The starting design is a 123-residue nanobody with no well-defined modelled position on its target, a FeS assembly SUF system protein from Bacteroidota. All structures and binding outcomes here are computed, and none is measured.

Target: METDEDALAEVVIDKIKLVYDPEIPLNVYDLGLIYRVDINNYDVAITMTLTNPACPSGSEIAGAVKRVIEDIPGVRSTTVRVTFDPPYSPEMMSDAARLELGLL

Starting design: QVQLQESGGGLVQAGGSLRLTCALSERADSIISMGWFRQPPGKEREFVASLMWEGPLKHYTDSVKGRFTISRDNAENTLYLQMNSLKTEDTAVYYCAAAEIPARDSLSAYDYWGQGTQVTVSS

In silico complex, binder last:
Amino acid sequence: METDEDALAEVVIDKIKLVYDPEIPLNVYDLGLIYRVDINNYDVAITMTLTNPACPSGSEIAGAVKRVIEDIPGVRSTTVRVTFDPPYSPEMMSDAARLELGLL
Amino acid sequence: QVQLQESGGGLVQAGGSLRLTCALSERADSIISMGWFRQPPGKEREFVASLMWEGPLKHYTDSVKGRFTISRDNAENTLYLQMNSLKTEDTAVYYCAAAEIPARDSLSAYDYWGQGTQVTVSS
Repeated sequence: METDEDALAEVVIDKIKLVYDPEIPLNVYDLGLIYRVDINNYDVAITMTLTNPACPSGSEIAGAVKRVIEDIPGVRSTTVRVTFDPPYSPEMMSDAARLELGLL
Repeated sequence: QVQLQESGGGLVQAGGSLRLTCALSERADSIISMGWFRQPPGKEREFVASLMWEGPLKHYTDSVKGRFTISRDNAENTLYLQMNSLKTEDTAVYYCAAAEIPARDSLSAYDYWGQGTQVTVSS
């Protein structure tokens, strides 16, 4: 059974797929960088990581994620938190992404 | 530590439905994702569906999308797989799995596994 929260989550995921990692030519969702999506009414909170914690573009990636979600009609607020706990692992990628990168 | 027990498998005719249940034998605060995998006869174990234990994120393999629904009851520490419109190619041993990372469809991401429950779909 699909709920309003499930429907918004699908739109949020579709928007996140528009954001690409500057070093790896894949979107941040397929790379497995999205750890958690929390939706409370129309407030969206994203917990995410980066492939490299020393990446100088980290704040730009998080900002892009925030902006694409804010473009969804009806979203009241969007927060994006970057964490490295747990540390990123290629196992978090989809199998399709791992195949594209030559990791399978 | 984390122990998983599947139930609900059986024999069903094509087009039928089954609901699989996976009970966690004890609360495990470290579990971040859970999923269902299956092993068809003579084939490798393959991904079916997964979800984050918290929040609305769910993932499905393409061949079950629209037919299978993964869900959970956090109060009862139980994962479900509702399987509708079953096809003979859905015949497999179905496994419940749990991960301490945000895992999707990669077998190697899942550290805890049940013993499996047989689903057989007859034509």

Numbering runs sequentially along each chain, not by an antibody scheme. Residues belong to the binder unless marked as the target's. Each round alters the working design, the best so far.

## Round 1

Suppose someone swaps in A109S and D111L in the CDR3 loop. Is that an upgrade for binding?

Prediction: No, a downgrade. The pair adds a hydroxyl and removes a charge, but neither design docks reliably, so contacts cannot explain it.

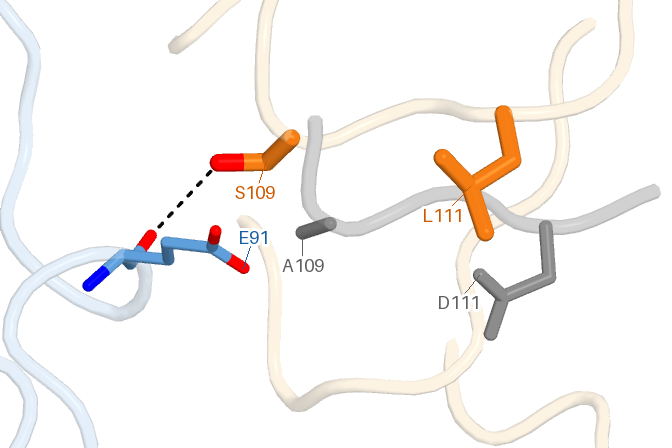
A109S and D111L near target E91, with old side chains gray, new ones orange and target residues blue. The close-ups each come from a single predicted structure, whose polar contacts are dashed; only those that persist from model to model count as bonds in the text.

## Round 2

Following P102I in CDR3, how does binding compare with the working design?

Prediction: It is worse. Isoleucine frees the backbone from proline's ring, yet no clear interface emerges.

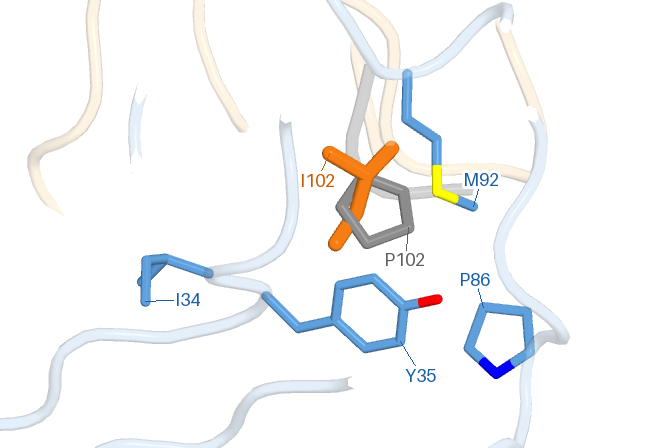
P102I with target I34, Y35, P86 and M92.

## Round 3

True or false: R104G, in CDR3, makes binding less tight.

Prediction: True. Glycine removes a long, positive side chain and adds flexibility, though without a dependable pose the cause stays open.

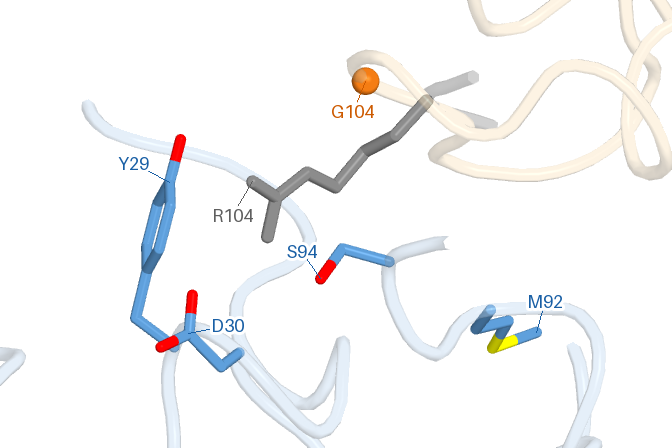
R104G with target Y29, D30, M92 and S94.

## Round 4

Better, worse or tie: which describes M52L in CDR2 together with P102I?

Prediction: Worse. Both positions stay hydrophobic, and the binder's placement remains too uncertain to interpret.

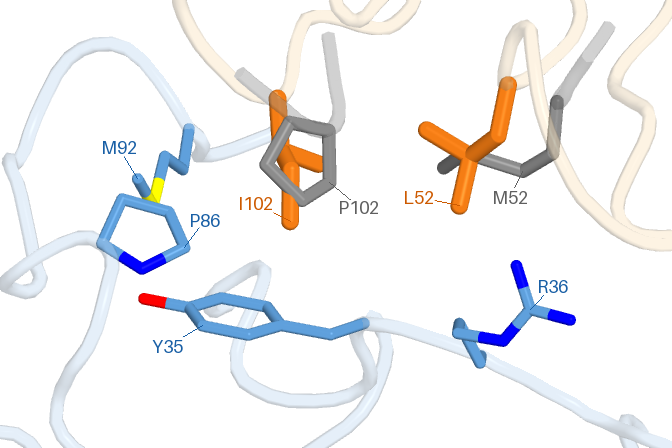
M52L and P102I with target Y35, R36, P86 and M92.

## Round 5

Would swapping D105N and S106T into CDR3 upgrade binding?

Prediction: No, it is a downgrade. A negative charge goes and a methyl group arrives, again with no trustworthy contacts to read.

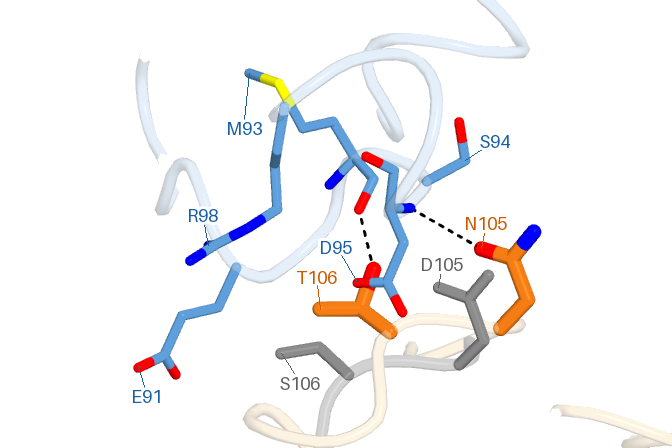
D105N and S106T with target E91, D95 and R98.

## Round 6

After P102I and A109T, how does the binder compare?

Prediction: It binds better, and this becomes the working design. A defined pose appears: I102 rests against target Y35, their backbones hydrogen-bonded, while T109 meets target M92.

Isoleucine has the backbone NH that proline lacks, but P102I alone loses in round 2. Threonine therefore seems to matter, either by itself or in partnership.

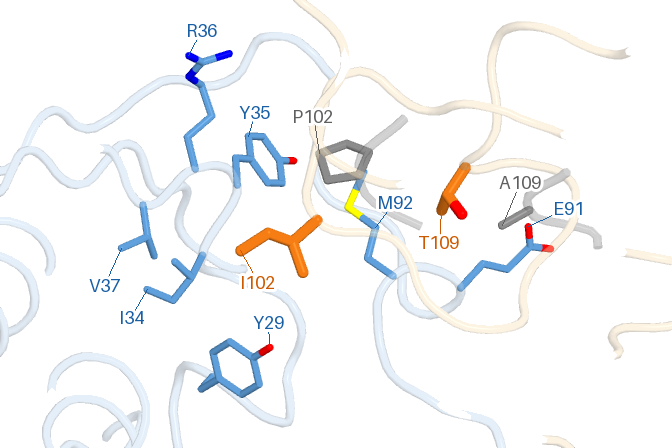
P102I and A109T with target Y35, R36, E91 and M92.

## Round 7

True or false: the R104W variant binds less tightly than the working design.

Prediction: True, far less tightly. R104 hydrogen-bonds to the backbone of target Y29 and M92 and lies against target Y29 and S94. With tryptophan the pose becomes uncertain, probably because a rigid ring cannot bridge those backbone sites.

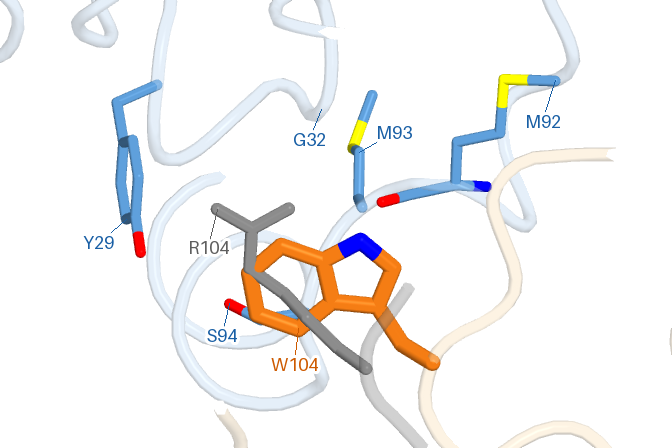
R104W with target Y29, M92 and S94.

## Round 8

Is D105K better, worse or a tie?

Prediction: Much worse. D105 forms a salt bridge with target R98 and hydrogen-bonds to the backbone of target D95, despite that residue's like charge. Lysine leaves no reliable pose, suggesting that these bonds outweigh the repulsion between the acids.

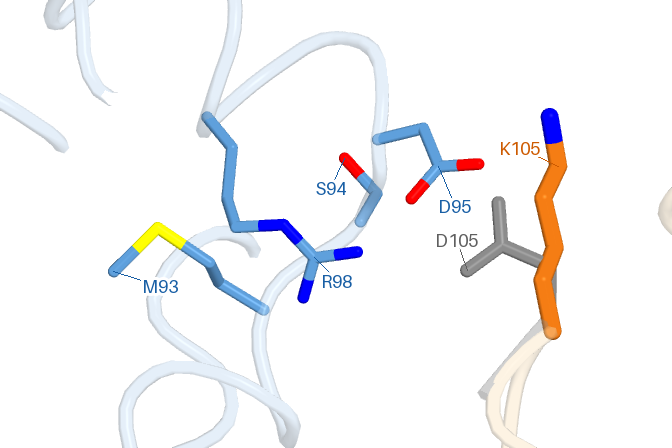
D105K with target S94, D95 and R98.

## Round 9

Suppose T109K goes in. Is that an upgrade?

Prediction: No, a large downgrade. Threonine sits against target M92, whereas the lysine variant finds no settled position. A long, charged side chain may fit poorly beside that methionine.

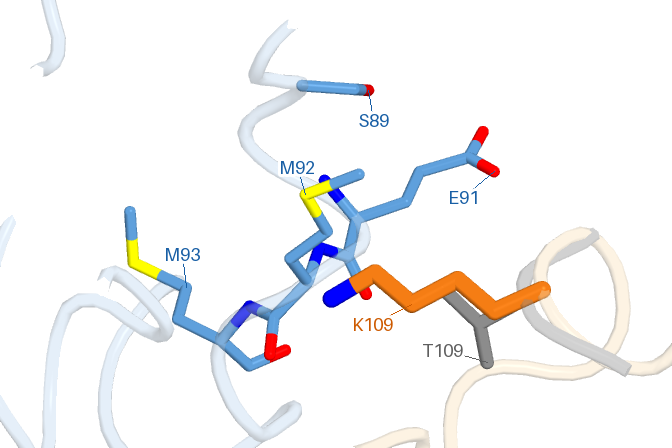
T109K laid onto the earlier pose, with target S89, E91, M92 and M93.

## Round 10

Following E54N and L57V in CDR2, plus R104G, how does binding compare?

Prediction: It is far worse. Beforehand, E54 only grazes target D6, L57 contacts target I13 and Y29, and R104 bonds to the target backbone. Afterwards, docking is uncertain. Losing arginine is a plausible cause, but the three effects cannot be separated.

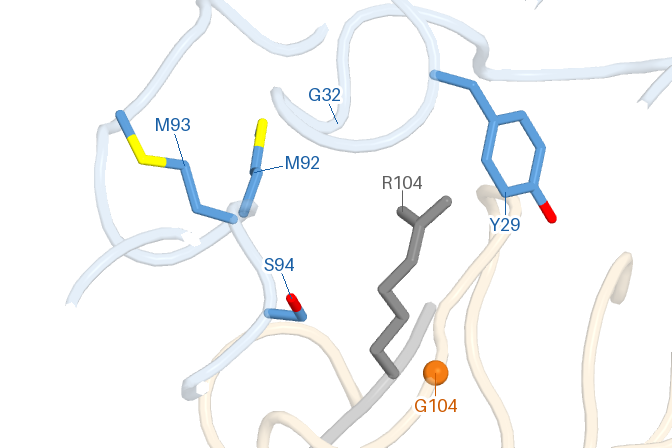
R104G with target Y29, M92 and S94.

## Round 11

True or false: I101N, R104E and S106T together loosen binding.

Prediction: True, greatly. In the working design, I101 nestles against target Y35 and P86, and S106 hydrogen-bonds to the backbone of target E91. The variant has no clear pose. Making 101 polar, reversing the charge at 104 or crowding 106 could each contribute.

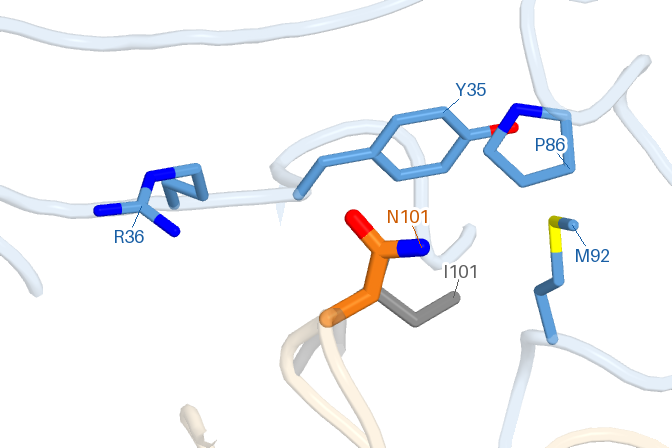
I101N laid onto the earlier pose, with target Y35, P86 and M92.

## Round 12

Which tag fits P56A in CDR2: better, worse or tie?

Prediction: Better, so it is kept. P56 leans on target E10. In a shifted pose, A56 instead contacts target V37 and forms a backbone-to-backbone hydrogen bond with it, perhaps enabled by the freed NH.

K58 gains a salt bridge to target D6 and H59 a hydrogen bond to target Y29, although some packing is lost, including I101 against target Y35.

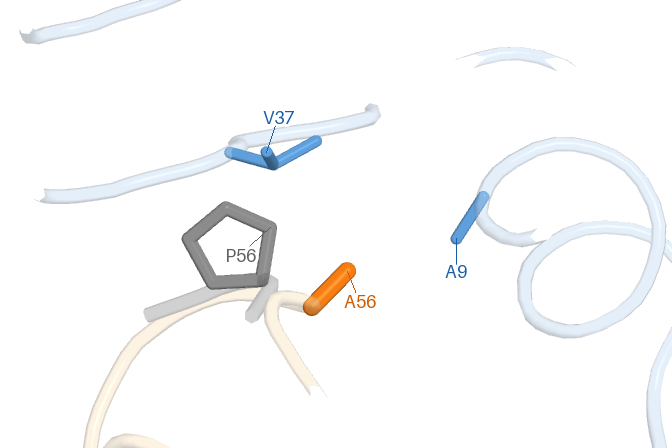
P56A with target A9 and V37, the old binder laid onto the new pose.

## Round 13

Would swapping in L57V alone be an upgrade?

Prediction: No, a steep downgrade. Leucine reaches target I13, I34 and V37, while valine holds no consistent contact. The pose shifts, and the bonds just gained by A56, K58 and H59 disappear. Valine is probably too short for this hydrophobic patch.

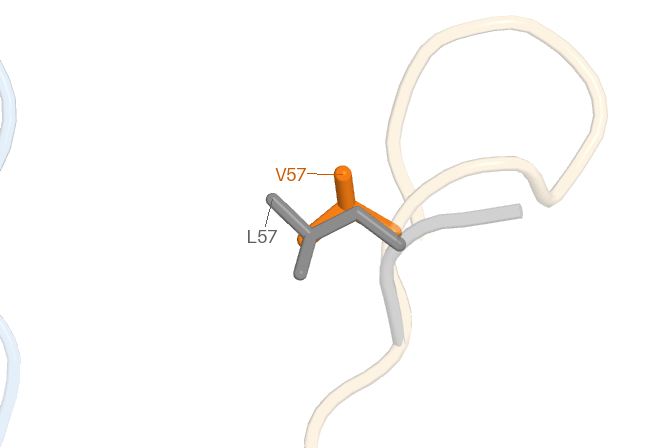
L57V, the old binder laid onto the new pose, with no target residue near enough to draw.

## Round 14

Following I32A in CDR1, with M52L and A56I, how does the binder compare?

Prediction: It binds far better, and all three substitutions carry forward. Position 56 trades its bond with target V37 for packing against target helix residues D6 and A9. A32 brushes target Y35 and R36, where I32 has no stable contact, and the light touch at 52 moves from target Y35 to target I13 and Y29.

As the pose shifts, D29 and S30 gain backbone hydrogen bonds to target R36, and W53 meets target A9. These gains apparently outweigh the lost K58 and H59 bonds, but no single substitution can take the credit.

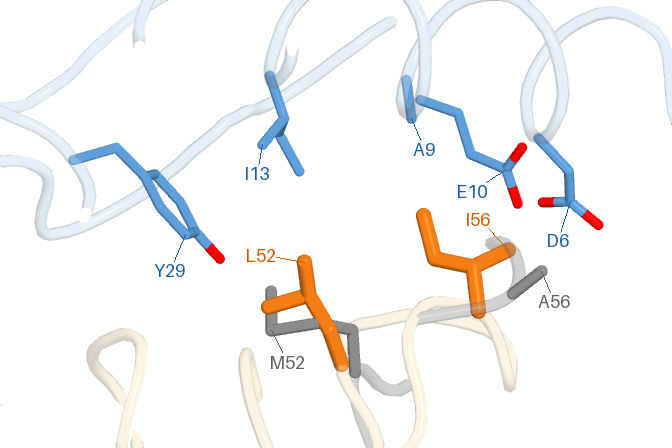
A56I and M52L with target D6, A9, I13 and Y29, the old binder laid onto the new pose.

## Round 15

True or false: I102F with D105H binds less tightly than the working design.

Prediction: True, by a wide margin. F102 keeps isoleucine's contacts and adds target V37. H105 still hydrogen-bonds to target D95 but no longer lies against target S94.

Nearby, S106 loses hydrogen bonds to target E91 and R98, and R104 loses contact with target M93. One or both rings may be unsettling the loop.

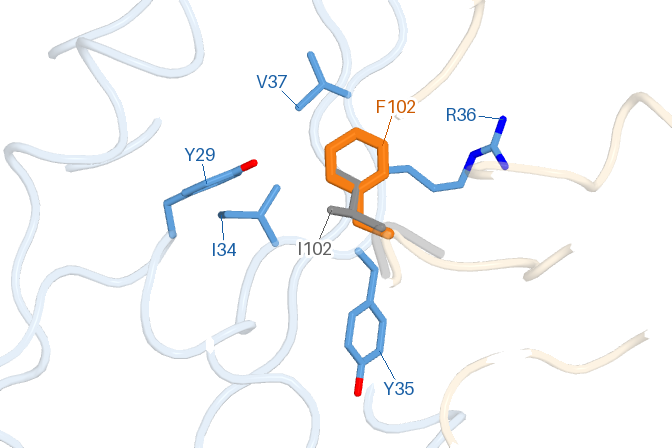
I102F with target I34, Y35, R36 and V37.

## Round 16

Does L57F rate as better, worse or a tie?

Prediction: Far worse. Leucine touches target I13, but phenylalanine finds no lasting contact. I102 also loses its packing against target R36, and S106 its bond to target R98. Alongside L57V, this suggests that shape matters here as well as hydrophobicity.

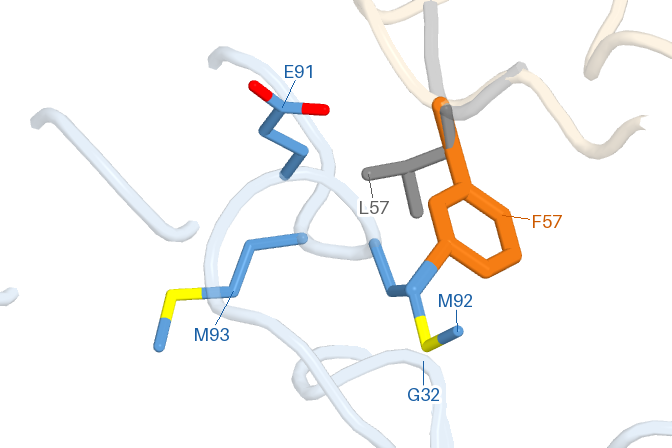
L57F with target G32, E91, M92 and M93, the old binder laid onto the new pose.

## What the target wants

The best design comes from round 14. It carries I32A, M52L, P56I, P102I and A109T, and is predicted to bind far better than the start, with a well-defined interface.

Final design: QVQLQESGGGLVQAGGSLRLTCALSERADSIASMGWFRQPPGKEREFVASLLWEGILKHYTDSVKGRFTISRDNAENTLYLQMNSLKTEDTAVYYCAAAEIIARDSLSTYDYWGQGTQVTVSS

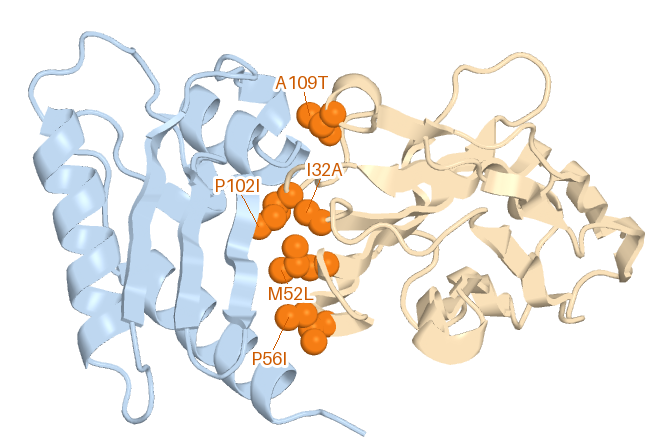
The final complex, target pale blue and binder pale orange, with side chains that differ from the start as orange spheres.

The predictions favor a CDR3 with a hydrophobic stretch followed by a polar one. I101 and I102 cover target Y35, with I102 pairing to that strand's backbone. Arginine at 104 bridges the backbone of target Y29 and M92, and aspartate at 105 engages target D95. The small hydroxyl-bearing S106, S108 and T109 gather around target E91 and M92.

In CDR2, the favored design places hydrophobic W53, I56 and L57 against the target helix bearing A9 and I13. CDR1 adds backbone hydrogen bonds to target R36.

The predictions argue against replacing R104, putting lysine at 105 or 109, or exchanging L57 for smaller valine or bulkier phenylalanine. They also caution against dismissing a substitution after one loss, since P102I and M52L both appear in losing variants and in the best design.